The target is a DUF3426 domain-containing protein from Bacteria candidate phyla.

Target sequence: MTVEMKTLRAVAALAAAVTLAPLPARAQAPPAPARYAPLIHGWESHFTVTTPEVFERRGRPWLAGHVTNQHGFTAMRVRLLVDALDDSGRVLAQRVSWLGSPVPPGARVYFEIPAPEAAARYRVAVFAFDWLQTASIEAP

Starting binder: SLDDEPLIIVRTPNGLTFYLTPRQFARFMRRLRRFLRKAAREGYDAGEIADYFNQFLGAEYDEIQRMRQQ

In silico complex, binder last:
Amino acid sequence: MTVEMKTLRAVAALAAAVTLAPLPARAQAPPAPARYAPLIHGWESHFTVTTPEVFERRGRPWLAGHVTNQHGFTAMRVRLLVDALDDSGRVLAQRVSWLGSPVPPGARVYFEIPAPEAAARYRVAVFAFDWLQTASIEAP
Amino acid sequence: SLDDEPLIIVRTPNGLTFYLTPRQFARFMRRLRRFLRKAAREGYDAGEIADYFNQFLGAEYDEIQRMRQQ
Repeated sequence: MTVEMKTLRAVAALAAAVTLAPLPARAQAPPAPARYAPLIHGWESHFTVTTPEVFERRGRPWLAGHVTNQHGFTAMRVRLLVDALDDSGRVLAQRVSWLGSPVPPGARVYFEIPAPEAAARYRVAVFAFDWLQTASIEAP
Repeated sequence: SLDDEPLIIVRTPNGLTFYLTPRQFARFMRRLRRFLRKAAREGYDAGEIADYFNQFLGAEYDEIQRMRQQ
């Protein structure tokens, strides 16, 4: 009761603050999902991301999968983009998640990340990354 | 500018390296403590902690990089 009651009180306090302020008509409708797209064009030629498997963690949907780096440099600061999709393929919600390690050339890195919400299907893409280049193998 | 001379290096498991001034390190530690208190309060399991810590580190990394680009 303690943790759930505190969460409920915090939600009620937010709702009460919204009720006390003049509401524009737009505030009464659910906001449109934010639209993110992968930042690096051509990432598909460098990475393979598995179709995520959905599992549950403390009653919430989570996604498991792998990302494989098919390029000759280590990928650093890798961020994944998760789309939650409805039955028609529309994006309901999105989440950007930092990967838990670099991805060396040819390496396959496992991930477990939360879904942005429960949905019919999910899609995971590479949102952003940087190539690590070393002086011994990097071109000027 | 060298007026932000970072003296503290923090290396993290997800491959991020932070170069921090003492003031930035103090802020980093305060925000880390806040994260840990929230994790305890919410009862996060190991998988949740692992992922949410990656997001905490990523957010802090982005903030530090923004400060250096002015």

Every structure and outcome here is a computed prediction, and none rests on a binding measurement.

## Mutant 1: G58V

Let's begin in the binder's second helix with G58V, where the glycine just brushes the target's Trp98. The mutant ranks far lower than the starting design, our baseline, and has no reliable docking position. Valine's branched side chain may crowd this spot or strain the helix.

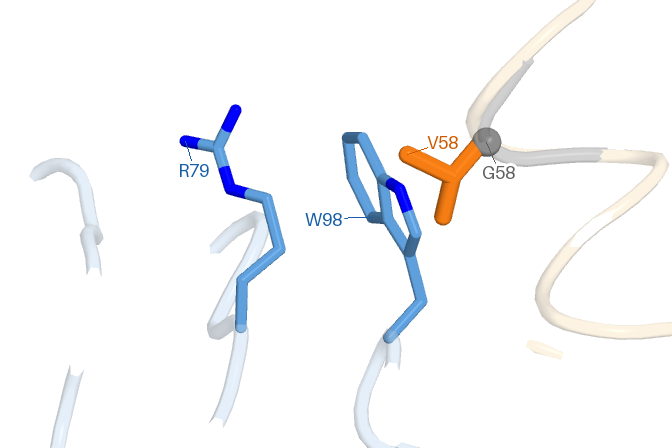
G58V near target Arg79 and Trp98, with the old side chain gray, the new one orange and target residues blue. Each close-up shows one of several predicted models, with close polar atoms joined by dashes; a bond that most other predictions lack is treated as absent in the text.

## Mutant 2: L16F, E42I, D51N, A59F

Now we make four mutations together. Binder Leu16 rests on target Arg77 and Trp98, Glu42 has a backbone hydrogen bond to Arg58, and Ala59 grazes Trp98. Asp51 lies against Trp62, Ile113 and Pro114 and forms a salt bridge with Arg95.

This combination ranks far lower, with no dependable pose. Added bulk or lost charge could be responsible, but we cannot single out a mutation.

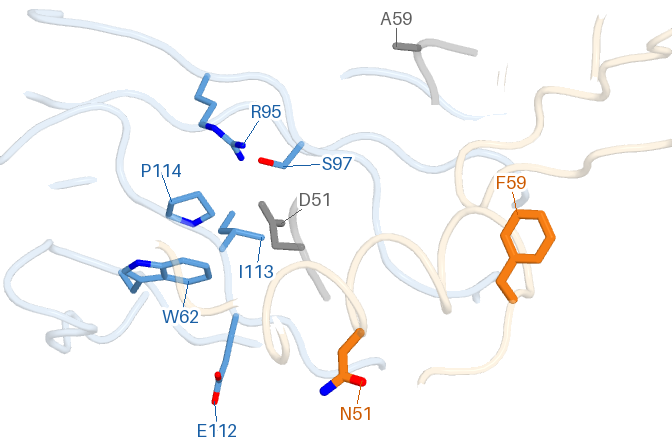
D51N and A59F, with target Trp62, Arg95, Ile113 and Pro114.

## Mutant 3: E42D

E42D keeps the charge but shortens the first-helix residue that makes the backbone hydrogen bond to target Arg58. It ranks lower. The binder moves, and Asp42 only skims Arg58. Charge alone is apparently insufficient, and glutamate may better support the local geometry.

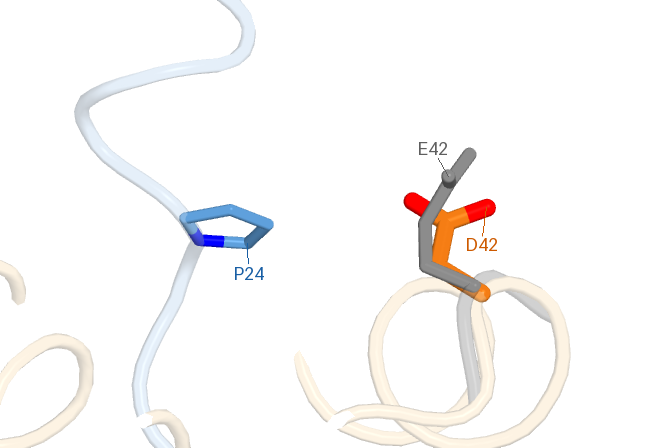
E42D, shown with target Pro24.

## Mutant 4: G15W, G47D, Q55L, D62W

Three of these binder residues make only light contact: Gly15 with target Met76 and Pro102, Gly47 with Arg57 and Trp62, and Asp62 with Arg79 and Trp98. Gln55 does more, lying on Ser97 and Trp98 and hydrogen-bonding to the Trp98 backbone.

The mutant ranks far lower and cannot be placed with confidence. Leucine's side chain cannot make that hydrogen bond, though the other mutations may matter as much.

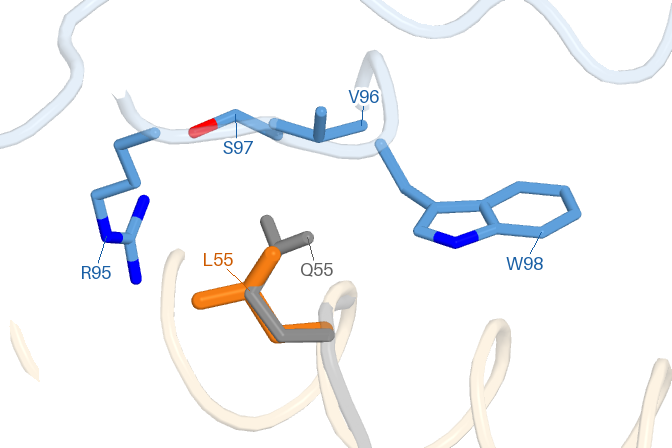
Q55L beside target Ser97 and Trp98.

## Mutant 5: L36K

L36K puts a charge on the first helix, where leucine has no persistent contact with the target. It ranks higher and becomes the baseline. The pose changes, and Lys36 lies against target Leu14. Lysine's hydrocarbon stem may cover that leucine while its charged tip stays in water.

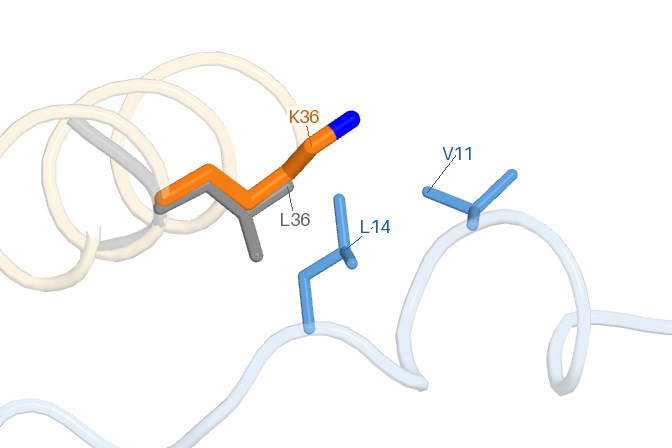
L36K with target Val11 and Leu14.

## Mutant 6: E48D, F53I

Both mutations are in the second helix. Glu48 leans on target Arg57, Arg58 and Trp62, with a salt bridge to Arg58, while Phe53 touches Ala15. The pair ranks far lower, and no convincing complex emerges. Aspartate may be too short for the salt bridge, but losing the phenylalanine ring could also hurt.

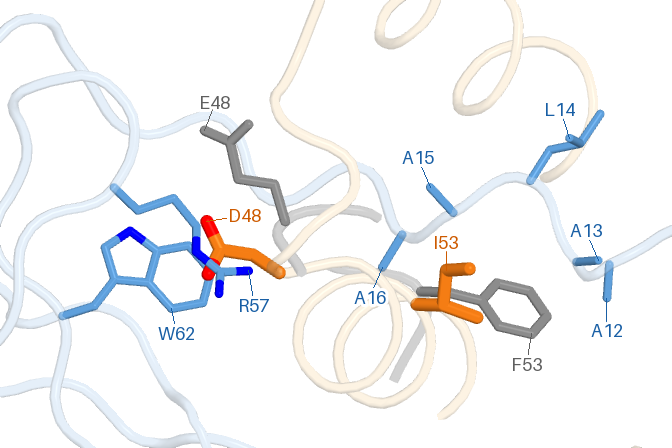
E48D and F53I, with target Ala15, Arg57 and Trp62.

## Mutant 7: I49V, A59I

Staying in that helix, we shrink Ile49, which rests on target Leu14 and Ala15, and enlarge Ala59, which now has no lasting contact. The result ranks far lower. Neither new residue engages the target steadily. The lost packing may count, or two beta-branched side chains may suit the helix poorly.

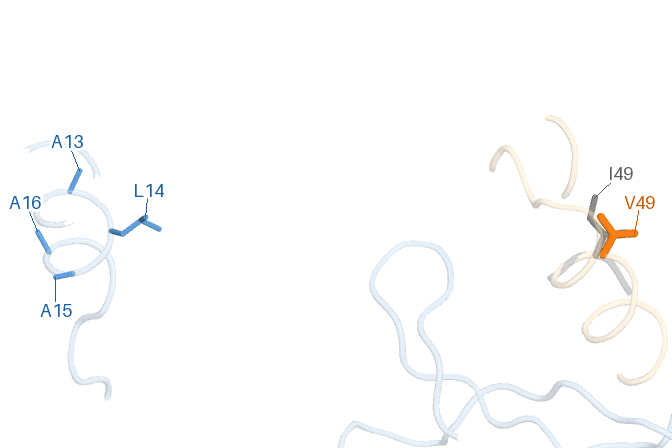
I49V near target Leu14 and Ala15.

## Mutant 8: Y52F

Y52F removes just the hydroxyl from a binder ring that sits against target Ala16, Ala17 and Trp62. This mutant ranks far lower, without a trustworthy pose. The hydroxyl seems to matter in this particular baseline, although the contacts do not show why.

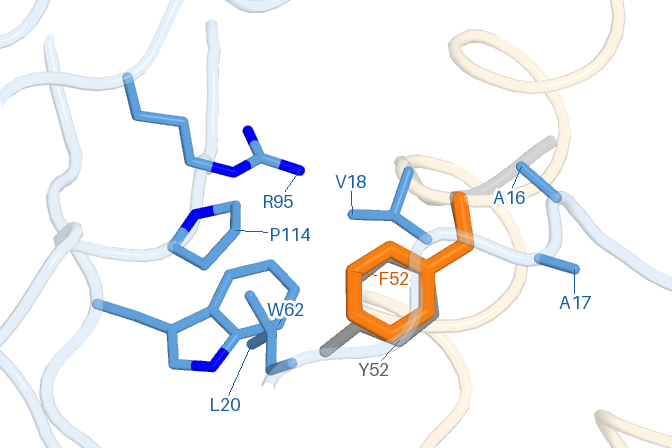
Y52F among target Ala16, Ala17 and Trp62.

## Mutant 9: P6I, D51Y

Pro6, in the binder's first strand, makes no regular contact. Asp51 still lies on target Trp62, Ile113 and Pro114 and pairs with Arg95. Together, the mutations rank higher, and we carry both forward.

The binder repositions, and its Asn54 leaves target Trp98. Ile6 lightly touches Met5, Lys6 and Thr7. Tyr51 gives up the salt bridge, keeps the other contacts, and adds packing and a hydrogen bond with Ser97. A ring with a polar tip plausibly suits this largely nonpolar patch, though we cannot separate its effect from that of P6I.

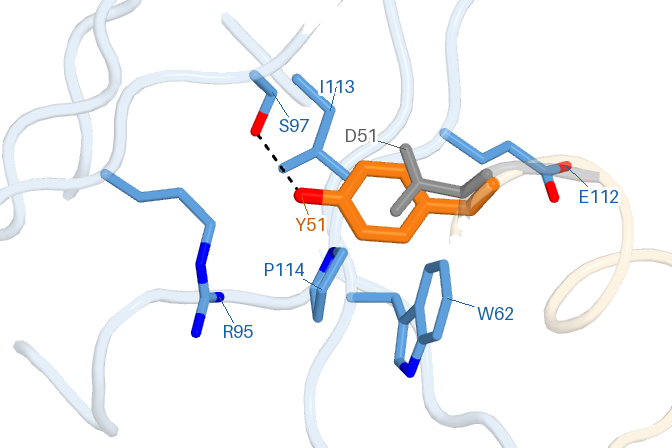
D51Y with target Trp62, Arg95, Ser97, Ile113 and Pro114.

## Mutant 10: D4N, I9K

Binder Asp4 is in a loop without stable target contact. Ile9 packs against target Glu4 and Lys6, and its backbone hydrogen-bonds to that of Glu4. The mutant ranks about level, so the baseline stays. In a shifted pose, Asn4 remains free and Lys9 merely grazes Met1 and Thr2, suggesting that this strand pairing is dispensable.

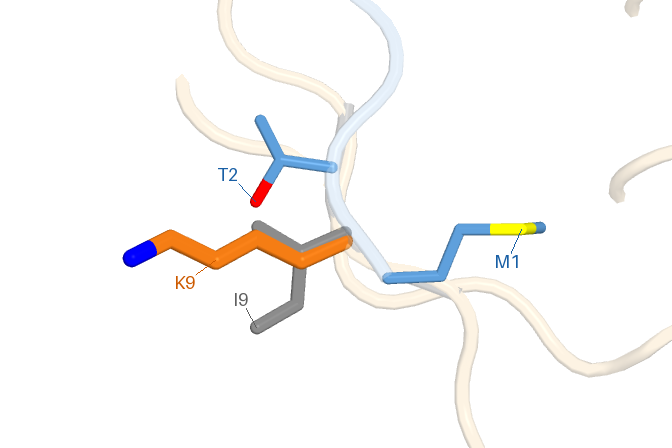
I9K near target Met1 and Thr2.

## Mutant 11: E42Q, Q55H

Here we change two hydrogen-bonding residues: Glu42, linked to target Arg58, and Gln55, linked to the Trp98 backbone. The mutant ranks far lower.

Gln42 hardly reaches Arg58, and His55 lies on Trp98 without the hydrogen bond or the Ser97 contact. As the binder moves, its Gly43 gains a backbone bond to Arg58 and its Tyr52 leaves Trp62. The new bond apparently cannot offset the losses.

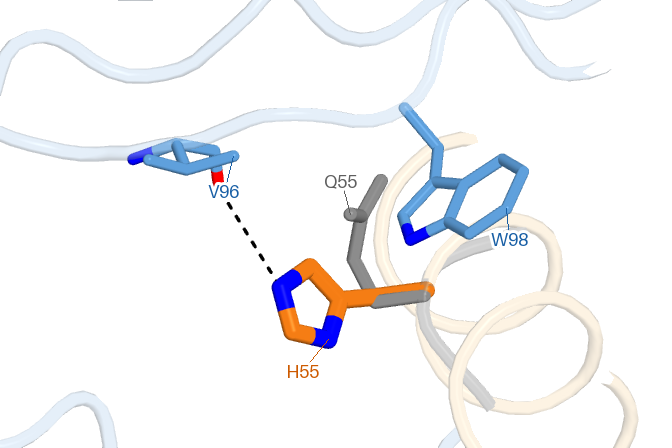
Q55H beside target Val96 and Trp98.

## Mutant 12: L32F, E48K, Y52W, Q70E

Binder Leu32 brushes target Met1, Tyr52 rests on Trp62, and Gln70 has no steady partner. Glu48 contacts Arg57 and Trp62 and forms its salt bridge with Arg58. This set ranks far lower, leaving the pose uncertain. Repulsion between Lys48 and the arginines is a reasonable suspect, as is tryptophan's bulk at position 52.

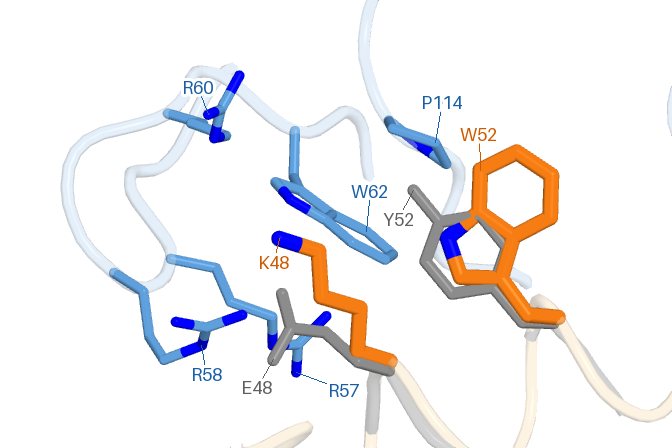
E48K and Y52W, with target Arg57, Arg58 and Trp62.

## Mutant 13: L7E, N14Q, I49L, Y52F

Binder Leu7 pairs backbones with target Lys6 and touches Leu8. Asn14, in a loop, sits on Gly100, Tyr52 sits on Trp62, and Ile49 no longer has a consistent contact. The mutant ranks higher, and all four mutations enter the baseline.

Glu7 lets go of the target, Gln14 keeps Gly100, Leu49 stays unengaged and Phe52 only skims Trp62. Binder Asn54 gains contact with Gly100. These changes do not clearly explain the improvement. Notice that Y52F ranks far lower alone in an earlier baseline, so its effect probably depends on the surrounding sequence.

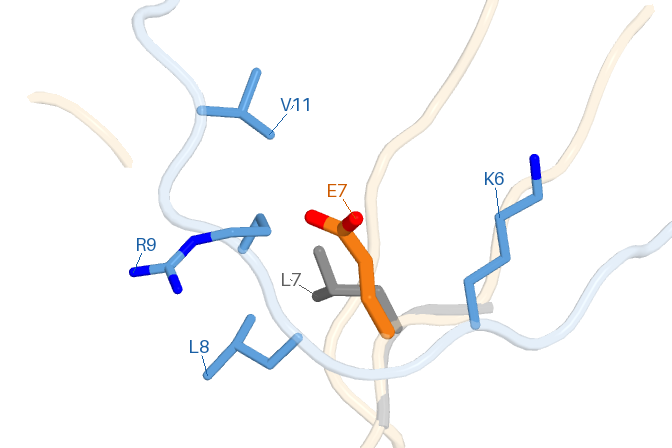
L7E near target Lys6 and Leu8.

## Mutant 14: G15F

G15F adds a ring in the second strand, where glycine lightly touches target Met76, Arg77 and Pro102. It ranks lower. Phe15 does settle on Pro102, but the pose moves. Perhaps the neighboring turn needs glycine's flexibility, or the ring displaces the binder.

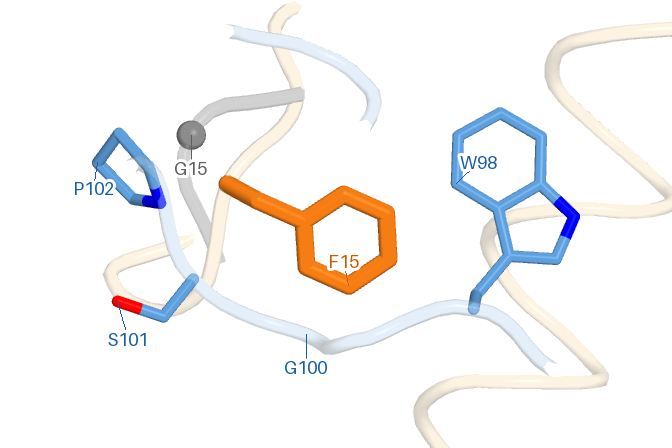
G15F with target Trp98, Gly100 and Pro102.

## Mutant 15: E5Q, R11Q, L16Y, E42N

Binder Glu5 has no fixed partner, while Arg11 forms a salt bridge with target Glu4. Leu16 lies on Arg77 and Trp98, and Glu42 bonds to Arg58. The combination ranks far lower.

In the altered pose, Gln5 grazes Lys6 and Leu8, Gln11 and Asn42 disengage, and Tyr16 moves to Met76 and the Gly100 to Pro102 loop. Binder Tyr61 gains Met76, and binder Asp62 gains Trp98 and a salt bridge with Arg77. These additions seem a poor exchange for the original anchors.

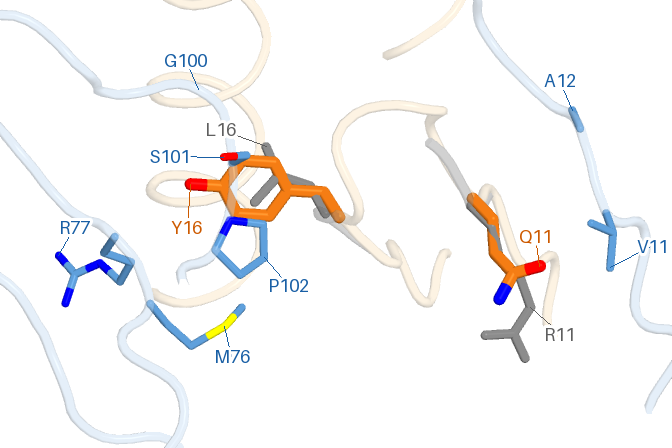
L16Y and R11Q, with target Met76, Arg77, Gly100 and Pro102.

## Mutant 16: R11Y, F52I, N54Q, R68F

We start from binder Arg11 paired with target Glu4, Phe52 brushing Trp62, Asn54 on Gly100, and Arg68 without a lasting contact. This mutant ranks far lower.

The binder shifts, with Tyr11 on Thr7 and Arg9, and neither Ile52 nor Phe68 engaged. Gln54 spans Trp98 to Gly100 and hydrogen-bonds to the Leu99 backbone. However, the Glu4 salt bridge and binder Glu42's bond to Arg58 both disappear, which may outweigh that gain.

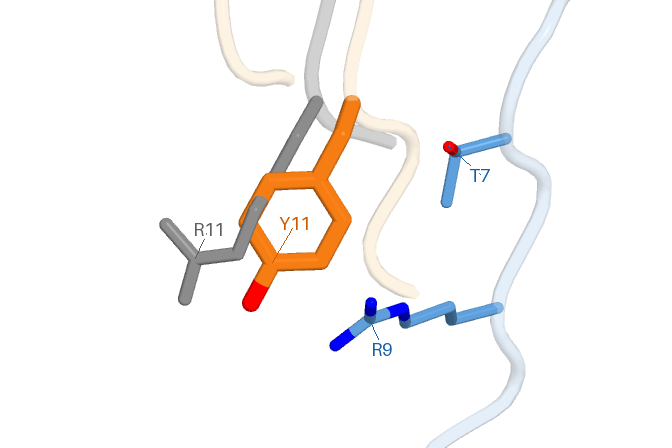
R11Y beside target Thr7 and Arg9.

## Mutant 17: E48G

E48G removes the side chain that lies across target Arg57, Arg58 and Trp62 and forms a salt bridge with Arg58. The mutant ranks far lower, with no credible docking position. This single mutation isolates the importance of Glu48, probably through those contacts, although glycine may also loosen the helix.

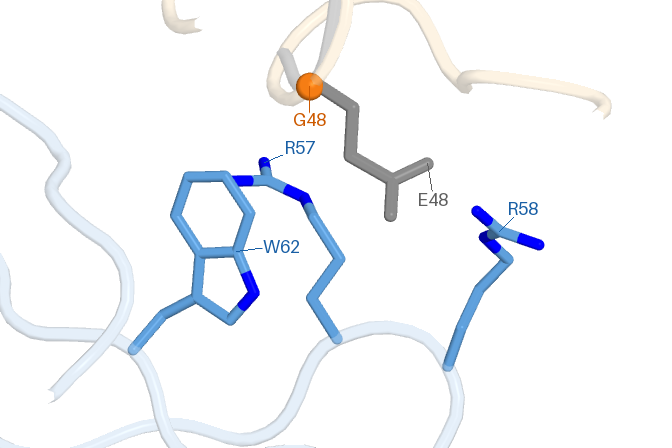
E48G with target Arg57, Arg58 and Trp62.

## What the target wants

The best design is mutant 13, carrying P6I, L7E, N14Q, L36K, I49L, D51Y and Y52F. It ranks far higher than the start, with a confidently predicted interface.

Final binder: SLDDEIEIIVRTPQGLTFYLTPRQFARFMRRLRRFKRKAAREGYDAGELAYFFNQFLGAEYDEIQRMRQQ

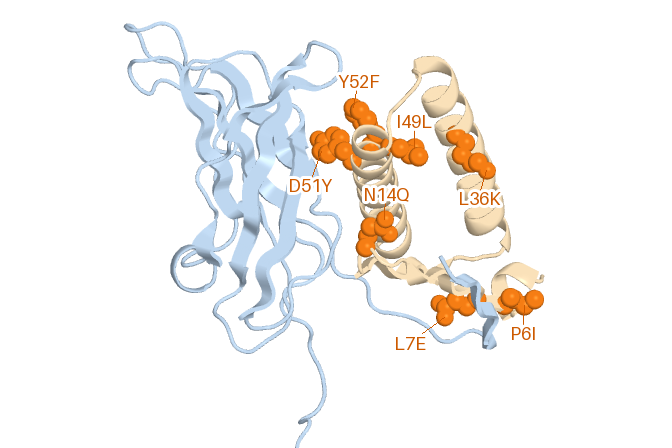
The final complex, with the target pale blue, the binder pale orange and mutated side chains as orange spheres.

The predictions favor acidic binder residues facing target Arg57 and Arg58: Asp45, Glu42 and especially Glu48. Every mutant that replaces either glutamate ranks lower, even with aspartate. Beside them, the favored design has Tyr51 covering target Trp62, Ile113 and Pro114 and bonding to Ser97, and Gln55 bonding to the Trp98 backbone.

Around that center, binder Leu16 and Tyr61 offer nonpolar surface to target Arg77, with Leu16 also on Trp98. The polar Gln14 and Asn54 meet Gly100, and Ile9 and Arg11 meet Glu4, with Arg11 supplying the opposite charge. Evidence for these individual positions is less direct. Lysine is favored over leucine at position 36, although it is not among the final interface contacts.

The predictions argue against bulk at binder Gly15 and Gly58, against shortening or removing the acids at 42 and 48, and against trading established anchors for new contacts elsewhere.